Biochemist: The target is a Bacillales methenyltetrahydrofolate cyclohydrolase/5,10-methylenetetrahydrofolate dehydrogenase (NADP+), possibly just one domain of it, and the starting design is an 80-residue minibinder.

Target sequence: MLFLIRATVHQQNLSNEELWTLWENEITIAKKAMESGKIISAYKVAGSKEVVLIYQADSHDELDRVFTAQLPLADYLTINEMTPIRPYLDFAEDVINRWGKKHNKNN

Starting binder: GHAATVARLRARTPSMNFDEAEDAIVEAFLILLDLQVEHPKAGGEERERIERLQEATYELFDALHARVREALPEKRARQQ

Modelled complex:
Amino acid sequence: MLFLIRATVHQQNLSNEELWTLWENEITIAKKAMESGKIISAYKVAGSKEVVLIYQADSHDELDRVFTAQLPLADYLTINEMTPIRPYLDFAEDVINRWGKKHNKNN
Amino acid sequence: GHAATVARLRARTPSMNFDEAEDAIVEAFLILLDLQVEHPKAGGEERERIERLQEATYELFDALHARVREALPEKRARQQ
Repeated sequence: MLFLIRATVHQQNLSNEELWTLWENEITIAKKAMESGKIISAYKVAGSKEVVLIYQADSHDELDRVFTAQLPLADYLTINEMTPIRPYLDFAEDVINRWGKKHNKNN
Repeated sequence: GHAATVARLRARTPSMNFDEAEDAIVEAFLILLDLQVEHPKAGGEERERIERLQEATYELFDALHARVREALPEKRARQQ
């Protein structure tokens, strides 16, 4: 399942060096997640401490564990958006085929 | 393999400083990513082994994050 995730990193009481250390660890994870297909794409919002990504998750429980408890930055994140999405062309094919209910057309 | 690494990190967790616990979180997450790729490909006994290791890895994350929260003030105190 794909999810659009928008998150804000809050520095809170971290020093700048502490923040960058935690974020560097998160980047190491993100690189591997992109290689493995768990992250489809990821973007840093220019000018703020926000990140936008497309995440492949197998369950809602996985999303909670990863983004609330497991990431190096978990204690410092606000999840602003977690929206279920699907590839547009998969939806387009379903429409064309009426979700497999379309009677054959003699084309 | 991954099971031995998870067990070693879990046993070491109480004695880790902040930097060590953070490195261990990264290592644990990389293991979890590998397991998530392997799980849908596995069946029978192999799948059950992977699931048990995932649960052990979740417990390791809980311990490591708790250790990080404790270790941050300890690190700051040593810098004064």

How does the binder sit?

Structural biologist: Its second and third helices face the target. On helix 2, I25, V26, F29 and L33 cover a largely nonpolar patch including target I29, A33, V66, L71 and P72. Helix 3 is more polar: H65 hydrogen-bonds to the target backbone, while R69 and R76 form salt bridges with target D75 and E18. All structures and binding effects here are computed, and would take experiments to confirm.

Biochemist: Binder V26 rests against target N25, T28 and I29, and R69 pairs with target D75. What affinity change is expected for V26L+R69K?

Structural biologist: None to speak of, so the starting design remains the parent sequence, on which the next variant is built. Both new residues keep the same partners, probably because nonpolar character and positive charge are conserved.

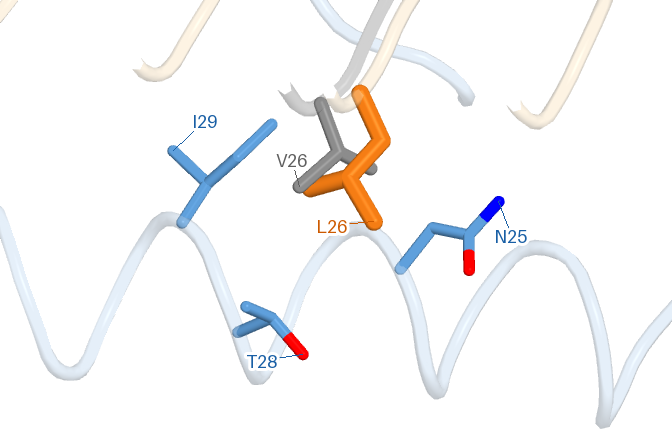
V26L beside target N25, T28 and I29, with the old side chain gray, the new one orange and target residues blue. In every panel, a dashed line is a polar contact in that particular model; the text counts only contacts that most of the models share.

Biochemist: Binder L30 touches target K32, and L72 touches target E18. Is L30E+L72Y affinity-enhancing, affinity-reducing or neutral?

Structural biologist: Affinity-reducing, by prediction. Y72 reaches target L14 and hydrogen-bonds to target E18, but E30 only grazes the surface, and binder E22 loses its bond to target N25. The lost leucine packing may outweigh the tyrosine's gains.

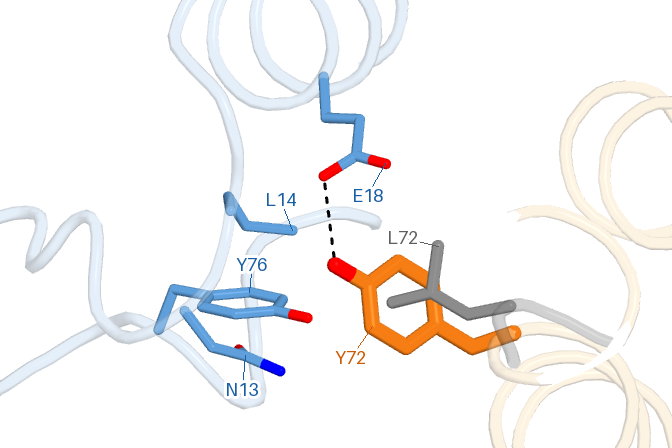
L72Y with target N13, L14, E18 and Y76.

Biochemist: Near that same L30, binder L33 lies against target K32, A33 and K38. Is L30V+L33A a stronger or weaker binder than the parent sequence?

Structural biologist: A far weaker one, as modelled. No reliable bound arrangement emerges, so there are no new contacts to read. Shortening both leucines plausibly removes too much packing surface.

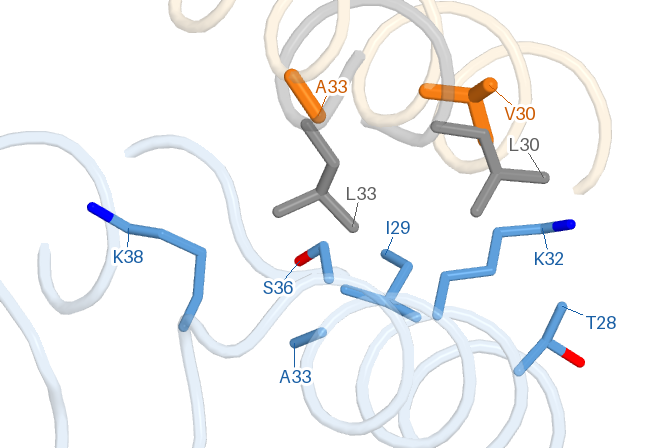
L30V+L33A with target T28, I29, K32, A33, S36 and K38.

Biochemist: Binder I25 sits on target P72, while Y58 packs against and hydrogen-bonds to target R65. Could I25G+Y58N weaken the interaction?

Structural biologist: Yes, it is predicted to. N58 bonds to target R65 and Q70, but G25 makes no lasting contact. Glycine probably costs both the packing on proline and some helix stability.

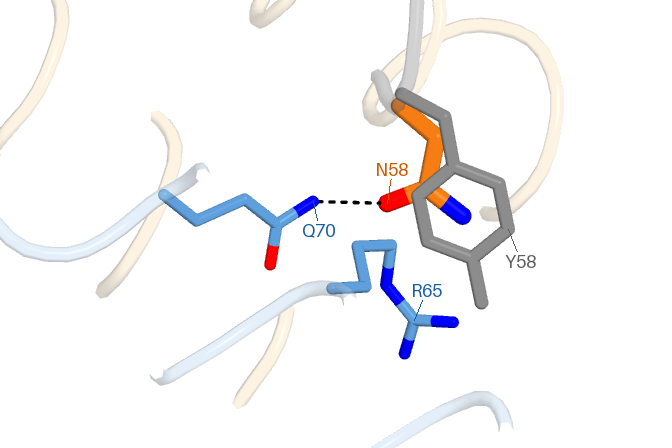
Y58N with target R65 and Q70.

Biochemist: Binder V37 skims target S36, and R76 holds target E18 and the backbone of target N13. How does V37L+R76N alter recognition?

Structural biologist: Predicted recognition worsens sharply, and the binder cannot be placed with confidence. Losing the arginine's reach and charge is a plausible cause, though V37L may contribute.

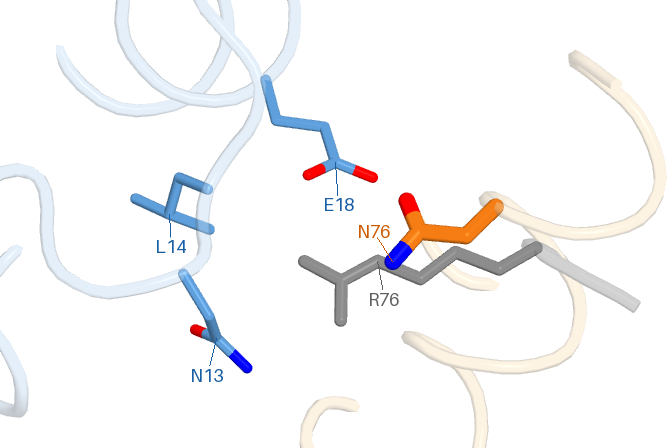
R76N with target N13, L14 and E18.

Biochemist: Binder L32 hardly reaches target Q70, and V68 has no consistent partner. What does L32K+V68R do to affinity?

Structural biologist: It raises the computed affinity, and this variant becomes the parent sequence. Binder K32 settles against target Q70, while R68 forms a salt bridge with target D75 and bonds to the backbone of target P72. Binder D34 also pairs with the target's K32. Longer side chains seem to put two underused positions to work, though their shares cannot be separated.

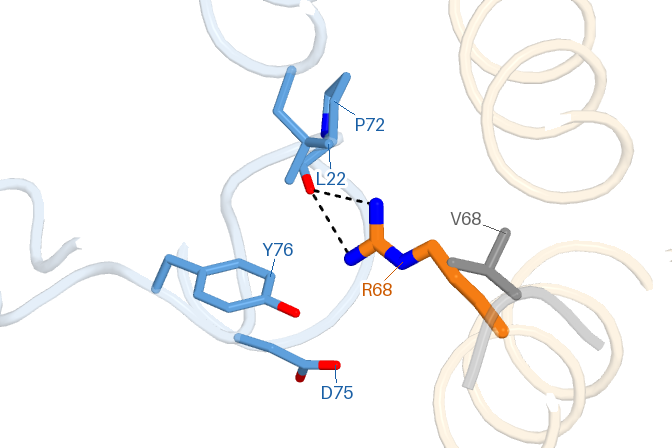
V68R with target L22, P72, D75 and Y76.

Biochemist: Binder E22 touches target L22 and hydrogen-bonds to target N25, and F61 leans on target Q70. What change is expected from E22Y+F61Q?

Structural biologist: A large decrease in predicted affinity. Y22 leaves target N25 for the backbone of target P72, which loses its bond to binder R68. Q61 keeps hold of target Q70 and adds a hydrogen bond. The bulky tyrosine may unsettle its neighbours.

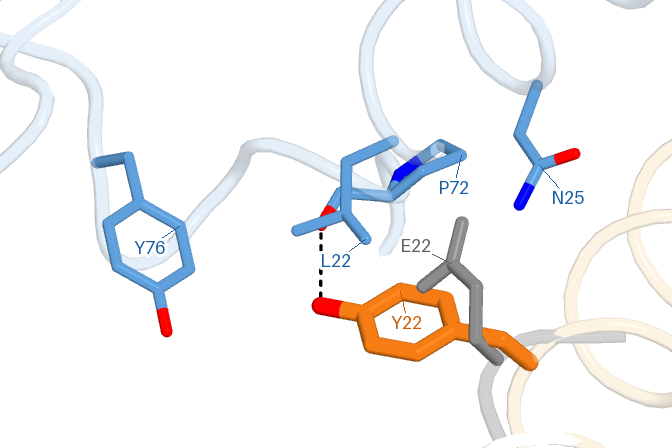
E22Y with target L22, N25, P72 and Y76.

Biochemist: Starting from those same contacts, how would you classify E22L+F61L?

Structural biologist: As affinity-enhancing in the prediction, so both mutations join the parent sequence. Binder L22 fits against target T21, L22 and N25, and L61 still meets target Q70. Leucine may suit the partly nonpolar site around position 22 better than a charged glutamate, but neither mutation is seen alone.

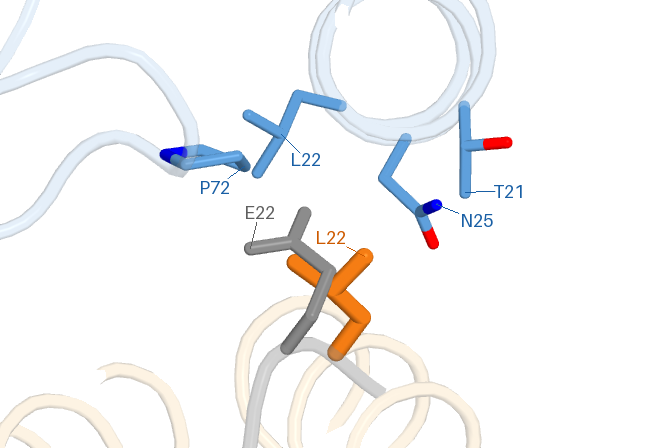
E22L with target T21, L22, N25 and P72.

Biochemist: Binder L22 now occupies that site, and Q36 hydrogen-bonds to target E62. Does L22Y+Q36R make a stronger or weaker binder?

Structural biologist: A much weaker one is expected. Y22 again turns to the backbone of target P72, giving up target T21 and N25. R36 pairs with target D58 but lies close to the positive target K38. Both poor ring fit and repulsion could be involved.

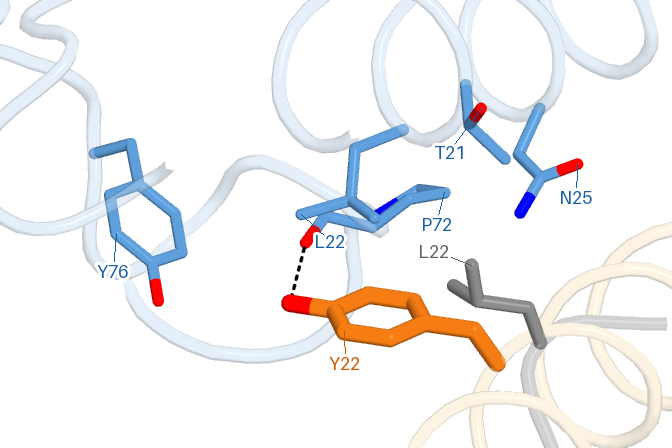
L22Y with target T21, L22, N25, P72 and Y76.

Biochemist: Binder H65 bonds to the backbone of target A69 and Q70. Could L22V+H65F, which also shortens the leucine on target T21, L22 and N25, weaken the interaction?

Structural biologist: Yes, the modelled weakening is severe. V22 retains only target L22. F65 spreads over target A69, Q70, L71 and A74, but its ring cannot make histidine's hydrogen bonds. The added packing apparently fails to repay these losses.

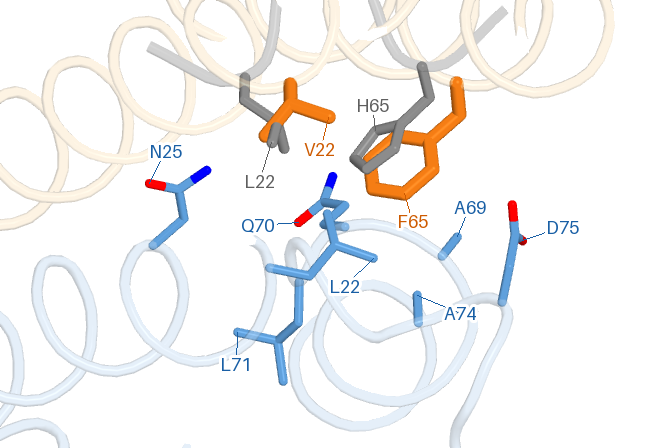
L22V+H65F with target L22, N25, A69, Q70, L71, A74 and D75.

Biochemist: With binder V26 on target N25, T28 and I29, and H65 on that backbone, how does V26L+H65Y alter recognition?

Structural biologist: Computed recognition worsens greatly. L26 keeps the same partners, while Y65 trades the histidine's bonds for one to the backbone of target L71. Since V26L is tolerated in an earlier pairing, suspicion falls on tyrosine, perhaps too long for the original bonding geometry.

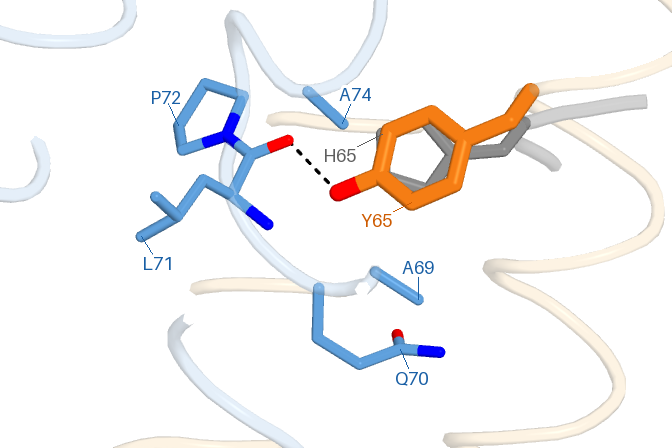
H65Y with target A69, Q70, L71, P72 and A74.

Biochemist: Binder Y58 lies along target R65, and L72 against target E18. What does Y58D+L72H do to affinity?

Structural biologist: It reduces predicted affinity. D58 gains a salt bridge to target R65 and a bond to target Q70, but H72 makes only glancing contact, and binder R76 loses target N13 and E18. Loosening that end of helix 3 may cost more than the new bonds supply.

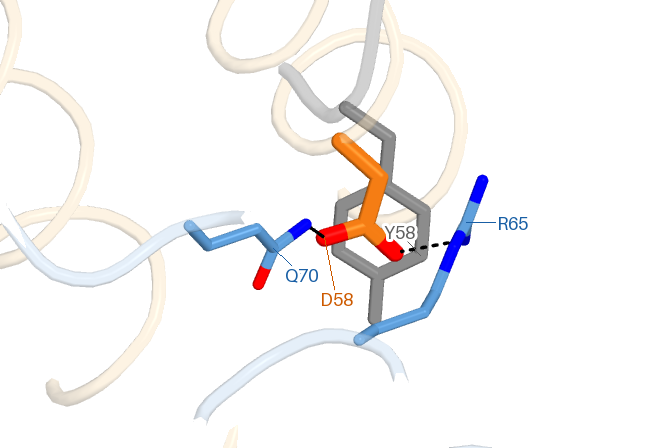
Y58D with target R65 and Q70.

Biochemist: Binder L33 covers target K32 and A33, and R76 grips target N13 and E18. What affinity change is expected for L33D+R76Y?

Structural biologist: A decrease is expected. D33 has no stable contact, and Y76 hydrogen-bonds to target E18 without the salt bridge or the bond to target N13. Aspartate is probably ill suited to a packing role, and tyrosine only a partial substitute for arginine.

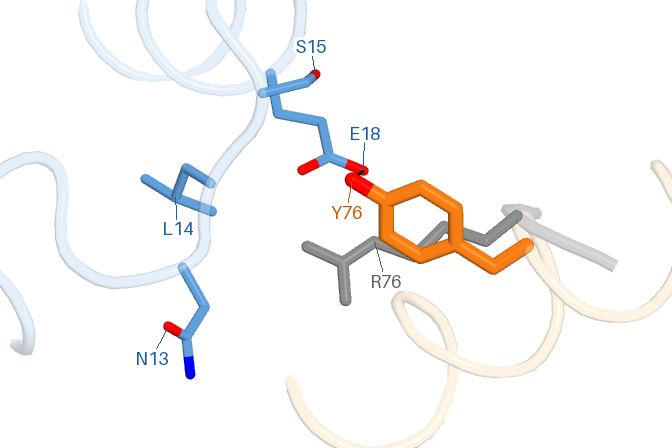
R76Y with target N13, L14, S15 and E18.

Biochemist: From the same two residues and contacts, is L33I+R76A enhancing, reducing or neutral?

Structural biologist: Strongly affinity-reducing, as computed. I33 preserves the packing on target K32 and A33, whereas A76 scarcely reaches target E18. That points to the missing arginine as the likelier cause.

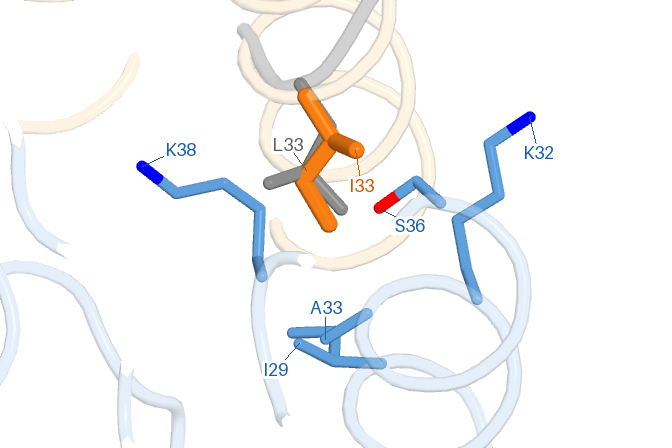
L33I with target I29, K32, A33, S36 and K38.

Biochemist: Binder F29 nestles among target I29, V66, Q70 and L71, and L61 touches target Q70. Is F29N+L61F stronger or weaker than the parent sequence?

Structural biologist: Stronger, by prediction, and it becomes the new parent sequence. N29 still touches target I29 and Q70 and adds a hydrogen bond to the latter's backbone. The restored F61 rests on target Q70, and binder K32 now bonds to it too. Polar bonds around this glutamine may more than repay the lost ring at 29, though F61 could share the credit.

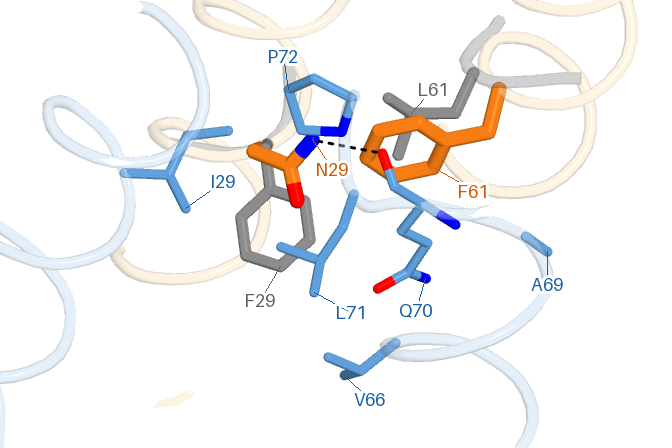
F29N+L61F with target I29, V66, A69, Q70, L71 and P72.

Biochemist: Binder Q36 touches target K38 and bonds to target E62, while R76 still holds target N13 and E18. Could Q36E+R76A weaken the interaction?

Structural biologist: Yes, it is expected to weaken it greatly. E36 puts a negative charge beside target E62, and A76 has no dependable contact. Repulsion probably compounds the loss of the arginine.

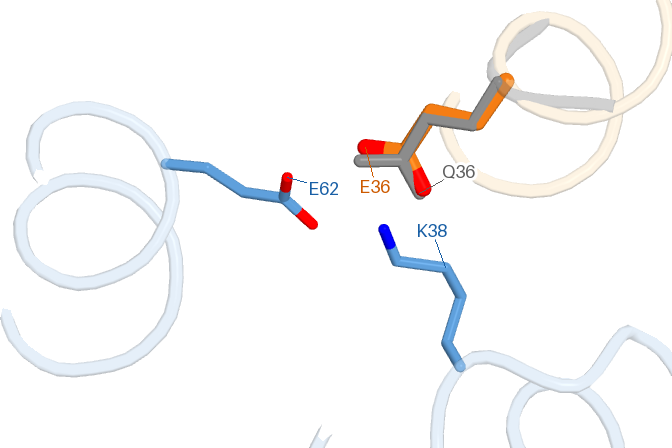
Q36E with target K38 and E62.

Biochemist: Given binder I25 on target P72 and R76 on its usual partners, how does I25E+R76Q alter recognition?

Structural biologist: Modelled recognition worsens. Q76 hydrogen-bonds to both target N13 and E18 but cannot form a salt bridge, and E25 merely brushes target L71 and P72. A carboxylate likely suits that nonpolar spot poorly, and the lost positive charge may matter too.

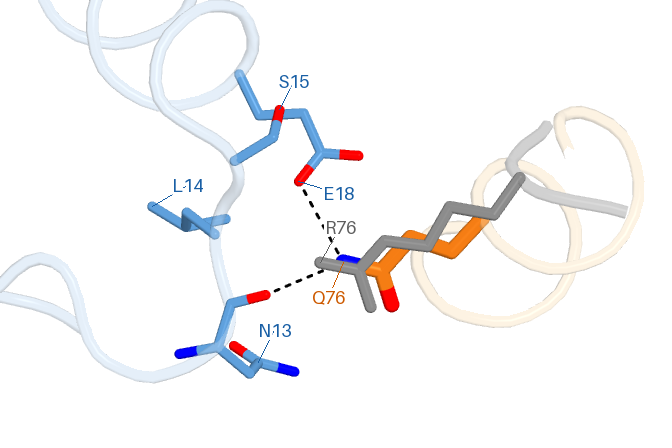
R76Q with target N13, L14, S15 and E18.

Biochemist: Binder Q36 spans target K38 and E62, and F61 meets target Q70. What does Q36S+F61L do to affinity?

Structural biologist: It leaves predicted affinity about the same, so the parent sequence stays. S36 loses the bond to target E62 and most contact with target K38, while L61 keeps target Q70. The glutamine's contacts at 36 appear dispensable.

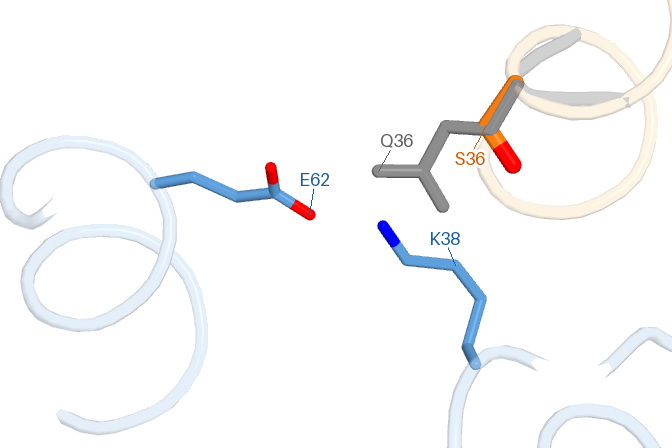
Q36S with target K38 and E62.

Biochemist: Binder L22 contacts target T21, L22, N25 and P72, with F61 still on target Q70. What change is expected for L22Q+F61L?

Structural biologist: Essentially none in computed affinity, and the parent sequence is kept. Q22 touches target L22 and hydrogen-bonds to target N25, perhaps offsetting the lost packing. L61 again stands in for phenylalanine against target Q70.

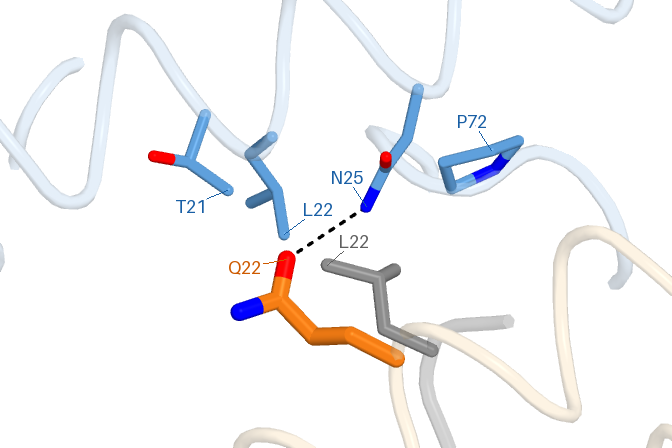
L22Q with target T21, L22, N25 and P72.

Biochemist: Which design is best overall?

Structural biologist: The one carrying E22L+F29N+L32K+V68R, with position 61 back to phenylalanine. It is predicted to bind far better than the start, through a confidently modelled interface.

Final binder: GHAATVARLRARTPSMNFDEALDAIVEANLIKLDLQVEHPKAGGEERERIERLQEATYELFDALHARRREALPEKRARQQ

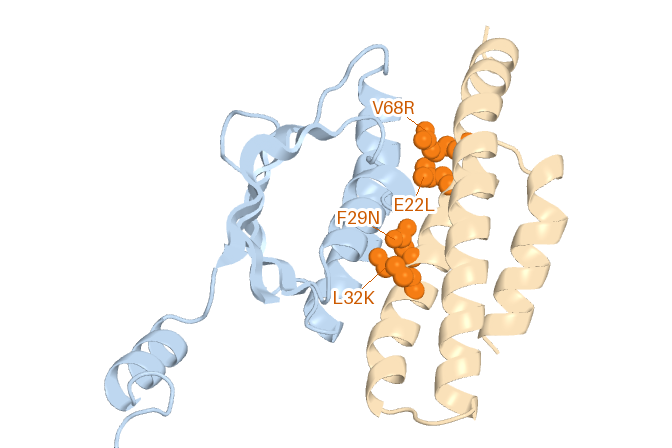
The whole final complex, with the target pale blue, the binder pale orange and side chains that differ from the start as orange spheres.

Biochemist: What does this target want from a binder?

Structural biologist: Because the mutations come in pairs, preferences at single positions are inferences. On binder helix 2, the predictions favor medium-sized nonpolar side chains at 25, 26, 30 and 33, and leucine or glutamine at 22. Around target Q70, they favor hydrogen bonds from binder N29, K32 and H65, with phenylalanine or leucine at 61. On helix 3, they favor keeping Y58 and L72, positive charges at 68 and 69 facing target D75, and especially arginine at 76 for target E18 and N13. Every variant replacing that arginine fares worse, though less severely when a hydrogen bond to target E18 survives.

The predictions disfavor tyrosine at binder position 22, phenylalanine or tyrosine at 65, and tiny or acidic residues in place of the nonpolar ones on helix 2. They also favor a neutral residue at 36, where either charge finds a like-charged neighbour in target K38 or E62.